# Designing a nanobody against a guanylate kinase-like protein

The target is a guanylate kinase-like domain-containing protein from Burkholderiales.

Target sequence: MNRRLIYVVGPSGAGKDSVLSWLRQHTPLTAPVHWAKRTIDRPKVDLPNAEDHFPVDAETFERMVADGEFAMQWEANTHRYGIRSDELKHLSYPSWCVIVNGSRAHLPTAARAFSGLTVLHVTASTEVLRQRLVSRGREPEEAINARLMRTVPISIPAGSNLIEIINNSTLDDAGAELLKKLHYLNLLS

Starting nanobody, numbered sequentially along the chain: EVQLLESGGGLVQPGGSLRLSCAASGFTLSVFDTSWVRQAPGKGPEWVSAISGFTGSTDYADSVKGRFTISRDNSKNTLYLQMNSLRAEDTAVYYCAKGAFSSSGAFDYRGQGTLVTVSS

All structures and binding outcomes here are computed predictions, not measurements.

## CDR2 and the target surface it faces

Hypothetically, would T58W make this binder worse or better at binding the target?

Result: Worse, according to the prediction. In CDR2, both Thr58 and its replacement only graze the target's Met1. The large indole gains no clear contact, though the contacts do not explain the decline. The starting design remains the parent sequence.

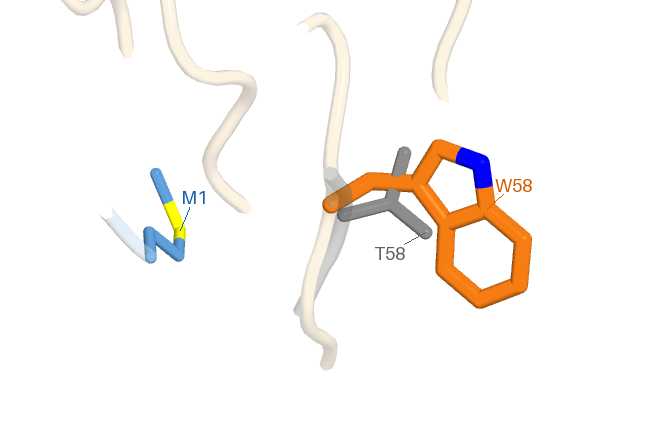
T58W beside target Met1, with the old side chain in gray, the new one in orange and the target in blue. Each close-up shows one of several predicted models, with close polar atoms joined by dashes; some don't hold up in repeat predictions, and the text doesn't count them.

Is the F54Y variant predicted to strengthen or weaken binding?

Result: Neither; predicted binding stays about the same. Phe54 in CDR2 rests against the target's Leu88, Lys89, Leu91 and Phe114. Tyrosine keeps these contacts and adds a hydrogen bond to the backbone of target Ser85, which may only repay the cost of taking its hydroxyl out of water. The parent sequence keeps Phe54.

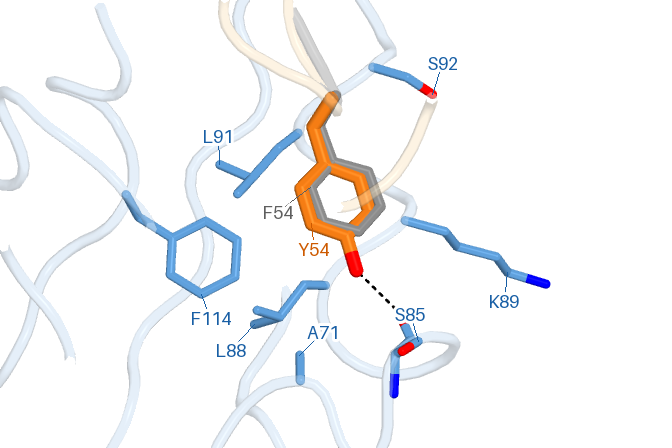
F54Y with target Ser85, Leu88, Lys89, Leu91 and Phe114.

Is F54L expected to increase the binder's affinity for the target?

Result: Yes, an increase is expected. Leucine gives up target Lys89 but retains Leu88, Leu91 and Phe114, and its backbone hydrogen-bonds to that of Ser92. Binder Val31 also gains contact with target Phe114, and binder Thr55 with target Leu91. The smaller hydrophobic side chain probably lets the loop settle closer to this mostly helical patch. F54L joins the parent sequence.

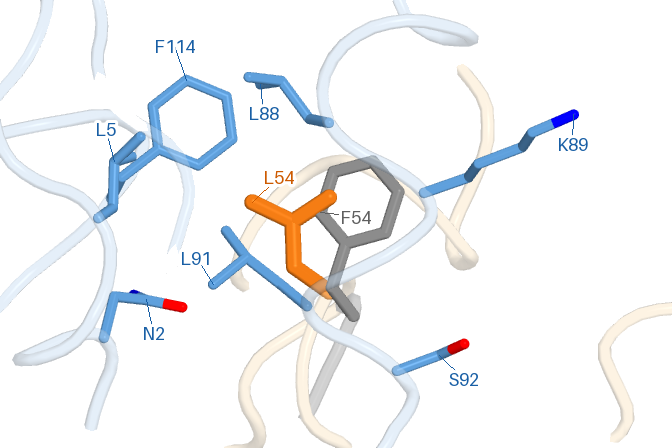
F54L with target Leu88, Lys89, Leu91, Ser92 and Phe114.

Is the L54V variant predicted to bind more strongly?

Result: No, it is predicted to bind more weakly. Valine reaches only Leu91 on the target, losing Leu88, Phe114 and the backbone bond to Ser92. Shorter than leucine and branched nearer the backbone, it seems unable to span the patch. Leu54 stays.

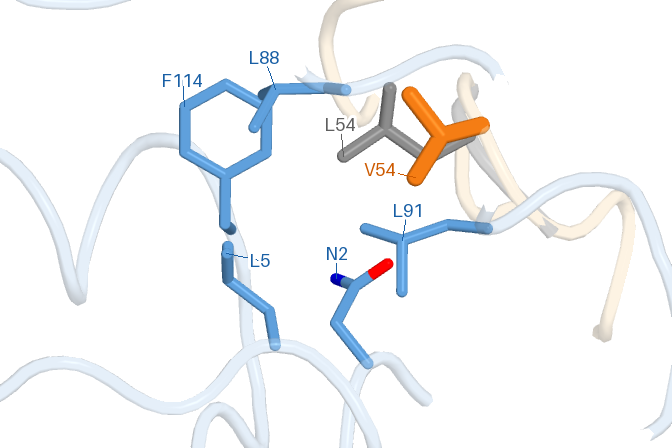
L54V with target Leu88, Leu91 and Phe114.

## CDR1 and CDR2 around the target's loops

Would F32K make the modelled binding worse or better?

Result: Far worse. Phe32 in CDR1 lies against the target's Ala71, Ala113 and Phe114, whereas the lysine variant cannot be placed reliably on the target. A charged amine is probably costly to bury among these nonpolar residues. The parent sequence keeps Phe32.

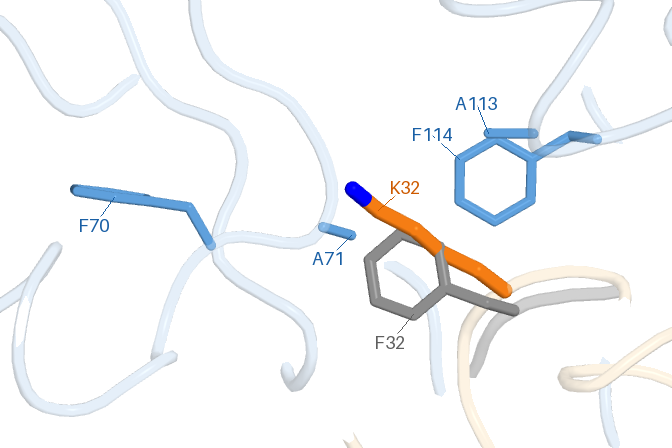
F32K with target Phe70, Ala71, Ala113 and Phe114.

Is the S52K/L54H variant predicted to strengthen or weaken binding?

Result: It is predicted to weaken it greatly. In the parent sequence, Ser52 touches target Met1 and hydrogen-bonds to Asn2, while binder Leu54 covers the hydrophobic patch. The variant has no dependable binding arrangement. Lysine may crowd the target's N terminus, and histidine may be too polar for the patch, but their effects cannot be separated. Neither is kept.

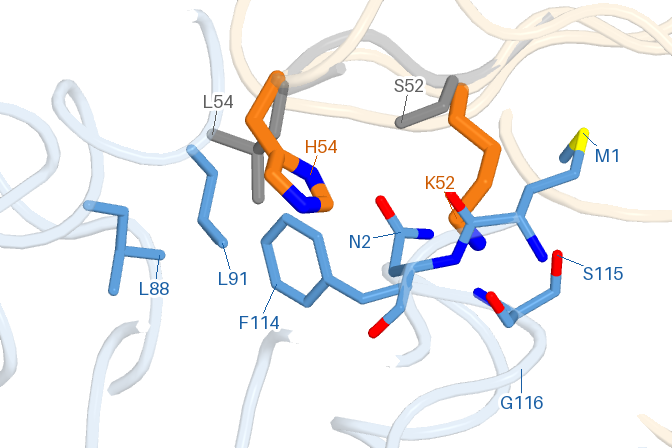
S52K/L54H laid onto the parent's pose, with target Met1, Asn2, Leu88, Leu91 and Phe114.

Is A50W/D59F expected to increase affinity?

Result: No; a large decrease is expected. In CDR2, Ala50 sits against target Met1 and Asp59 just brushes it. The variant shifts position, putting Trp50 against target Ile166 and Phe59 against target Asp173 and Glu177. Binder Phe32 loses target Ala113, and the hydrogen bonds from Leu54 and Thr55 to the target backbone disappear. The added bulk may not fit the original site. Both replacements are dropped.

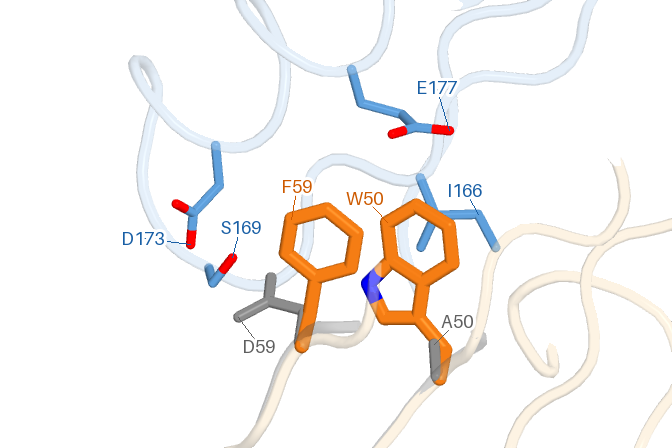
A50W/D59F with the old binder laid onto the new pose, near target Ile166, Ser169, Asp173 and Glu177.

## CDR3 and the neighbouring loops

Is the A100G variant predicted to bind more strongly?

Result: Yes, its predicted binding is stronger. At this CDR3 position, alanine and glycine alike make only glancing contact with the target's Met1, Arg112 and Ser115, so the contacts do not explain the gain. Glycine may allow a more comfortable backbone conformation. A100G is carried forward.

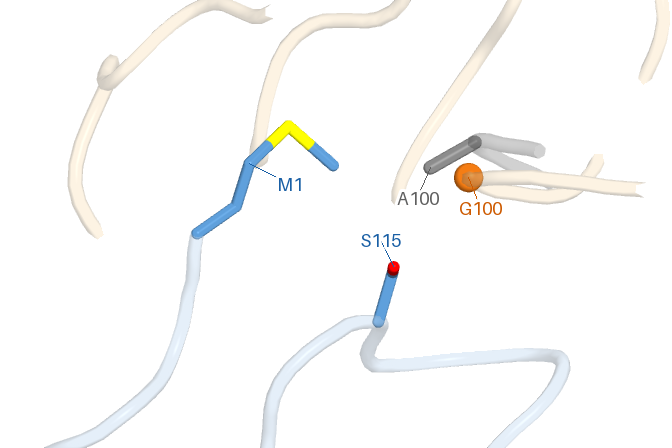
A100G with target Met1 and Ser115.

Hypothetically, would D33N/I51L make binding worse or better?

Result: Far worse, by prediction. Asp33 in CDR1 nestles against the target's Met1, Ala113 and Phe114, and hydrogen-bonds to Asn2 and to the backbones of Ala113 and Ser115. Binder Ile51 hardly reaches Met1. No convincing complex emerges for the variant. Asparagine removes the charge and turns an acceptor into a donor, which could upset this network, although I51L may contribute too. The parent sequence is unchanged.

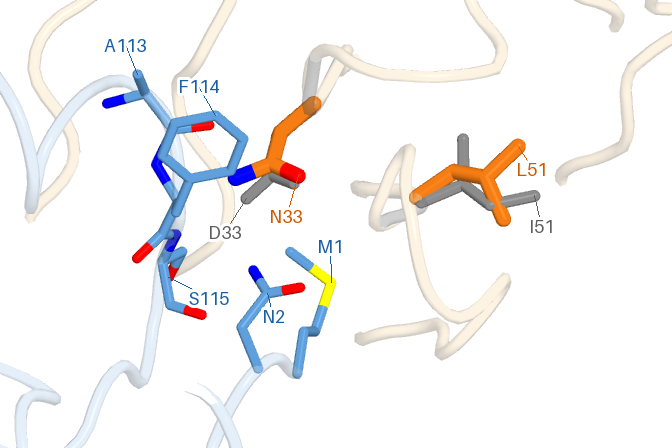
D33N/I51L laid onto the parent's pose, with target Met1, Asn2, Ala113, Phe114 and Ser115.

Is the S103P variant predicted to strengthen or weaken binding?

Result: Neither; predicted binding is about level. Neither serine nor proline makes lasting contact with the target from this part of CDR3, and the loop appears to tolerate the stiffer backbone without benefiting. Ser103 stays.

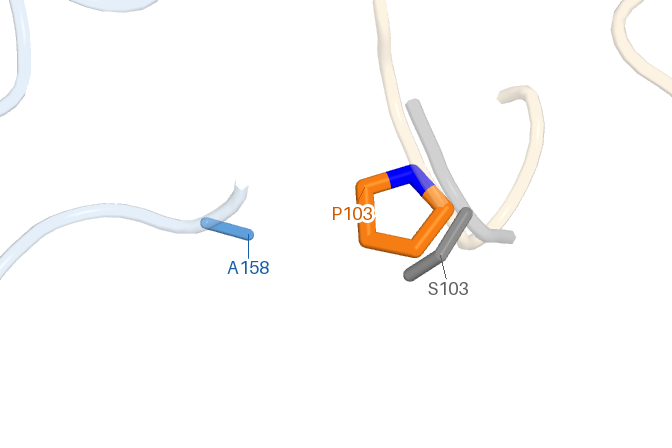
S103P with target Ala158.

Is D33Y expected to increase affinity?

Result: No; a steep decrease is expected. Asp33 ties the binder to target Asn2 and the stretch from Ala113 to Ser115, but with tyrosine the binder's placement becomes uncertain. A bulky, neutral ring probably cannot reproduce the bonds of a compact carboxylate. Asp33 is retained.

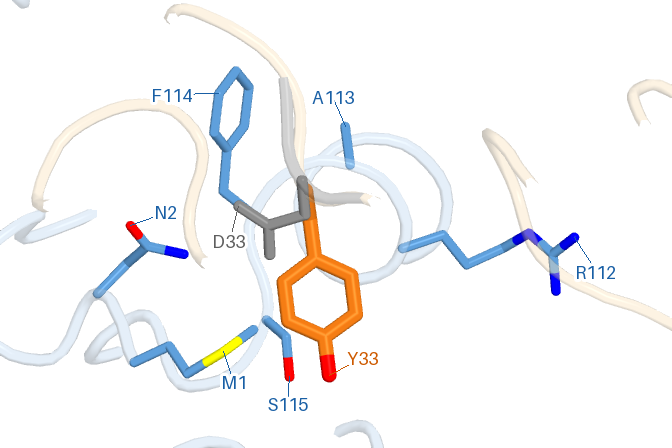
D33Y laid onto the parent's pose, with target Asn2, Ala113, Phe114 and Ser115.

Is the T28S/A106E variant predicted to bind more strongly?

Result: Yes, stronger binding is predicted. Position 28 in CDR1 and position 106 in CDR3 have no persistent target contact before or after, leaving the gain unexplained. An indirect effect on loop shape or overall charge is possible, and neither replacement can be credited alone. Both enter the parent sequence.

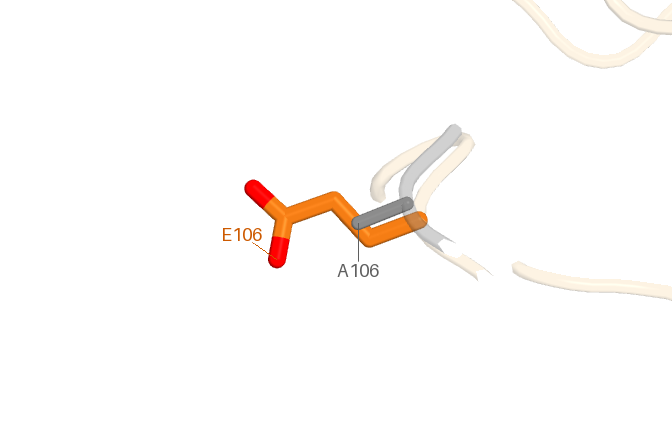
A106E, with no target residue near enough to be drawn.

Would G100P make the computed binding worse or better?

Result: Far worse. In the current parent sequence, the backbone of Gly100 hydrogen-bonds to that of target Arg112. Proline leans against Arg112 without that bond, and a new hydrogen bond from binder Asp33 to target Ser115 does not compensate. Proline's rigid ring and missing amide hydrogen are plausible causes, in keeping with glycine also outperforming alanine here. Gly100 stays.

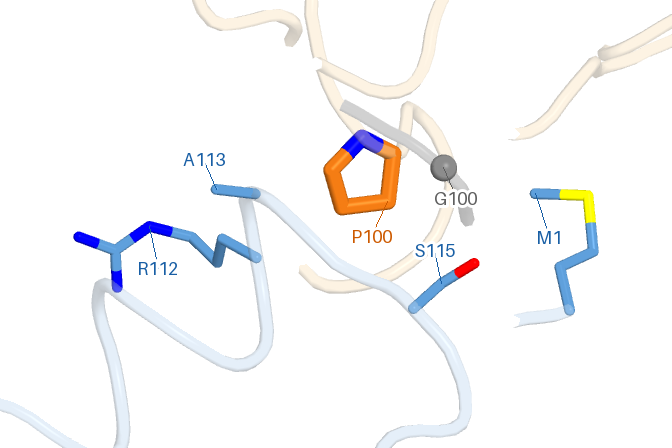
G100P with target Met1, Arg112, Ala113 and Ser115.

## Around the target's Met1 and Phe114

Is A50W alone predicted to strengthen or weaken binding?

Result: It is predicted to weaken it sharply. Tryptophan keeps alanine's contact with target Met1 and adds Ser115. However, binder Leu54 loses its backbone bond to target Ser92, Thr55 its bond to the Met1 backbone, and Asp59 its contact with Met1. The indole probably wedges CDR2 away, and it is harmful even without D59F. Ala50 is retained.

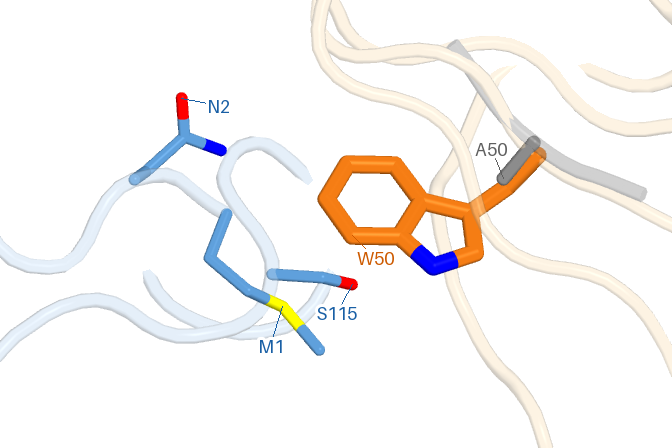
A50W with target Met1, Asn2 and Ser115.

Is F32V expected to increase affinity?

Result: No; a large drop is expected. In this parent sequence Phe32 meets the target's Ala71 and Phe114, while valine touches only Ala113. Together with F32K, this suggests that the site needs the reach and broad face of the ring as well as its nonpolar character. Phe32 stays.

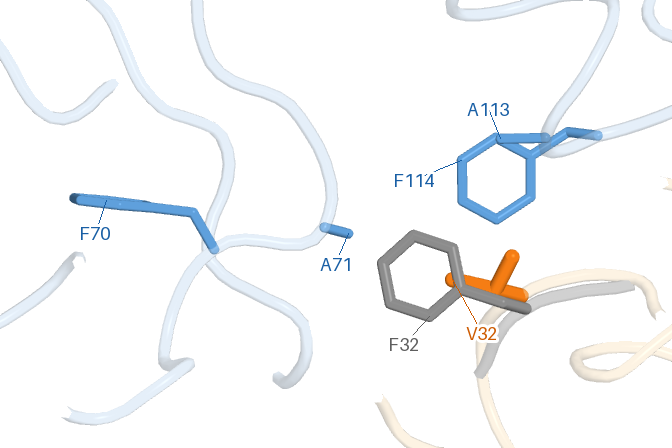
F32V with target Phe70, Ala71, Ala113 and Phe114.

Is the S57D variant predicted to bind more strongly?

Result: No, its predicted binding is comparable. Ser57 in CDR2 hydrogen-bonds to the backbone of target Met1, whereas aspartate only skims that residue. The bond seems dispensable, perhaps because binder Thr55 also holds this backbone. The parent sequence keeps Ser57.

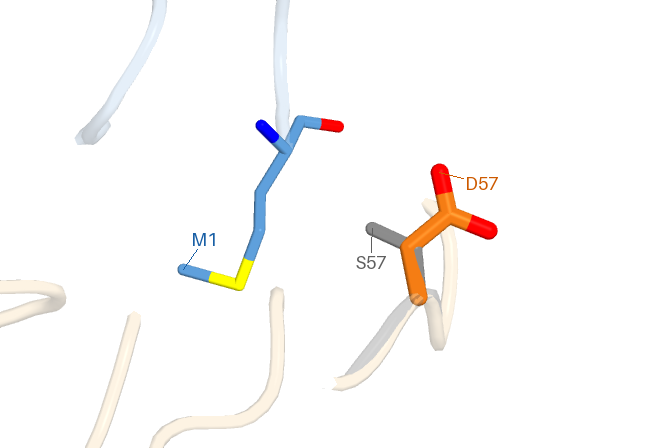
S57D with target Met1.

## The whole interface

The best design carries T28S/F54L/A100G/A106E. It is predicted to bind far better than the starting nanobody, and its interface is modelled with confidence.

Final sequence: EVQLLESGGGLVQPGGSLRLSCAASGFSLSVFDTSWVRQAPGKGPEWVSAISGLTGSTDYADSVKGRFTISRDNSKNTLYLQMNSLRAEDTAVYYCAKGGFSSSGEFDYRGQGTLVTVSS

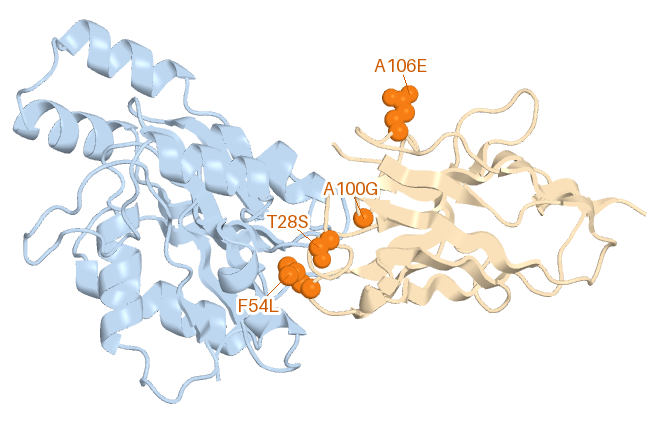
The final complex, with the target in pale blue, the binder in pale orange and the side chains that differ from the start as orange spheres.

The predictions favor a binder that combines well-fitted hydrophobic side chains with hydrogen bonds to the target's backbone. In CDR1, they favor an aromatic Phe32 against target Ala71 and Phe114, and a compact, acidic Asp33 linking target Asn2 with the backbone of Ala113 and Ser115. In CDR2, leucine at position 54 suits target Leu88, Leu91 and Phe114 better than the larger aromatics or the shorter valine. Small residues such as Ala50, Ser52 and Thr55 accommodate the target's N terminus, and flexible Gly100 is preferred beside target Arg112. T28S/A106E helps as a pair without steady contact, while binder positions 57 and 103 tolerate the replacements tried.

The predictions argue against tryptophan at binder position 50 or 58, a charged or small side chain at 32, a bulky ring at 33 and proline at 100, as well as the pairs S52K/L54H and D33N/I51L. On this target, they reward a close fit over added bulk.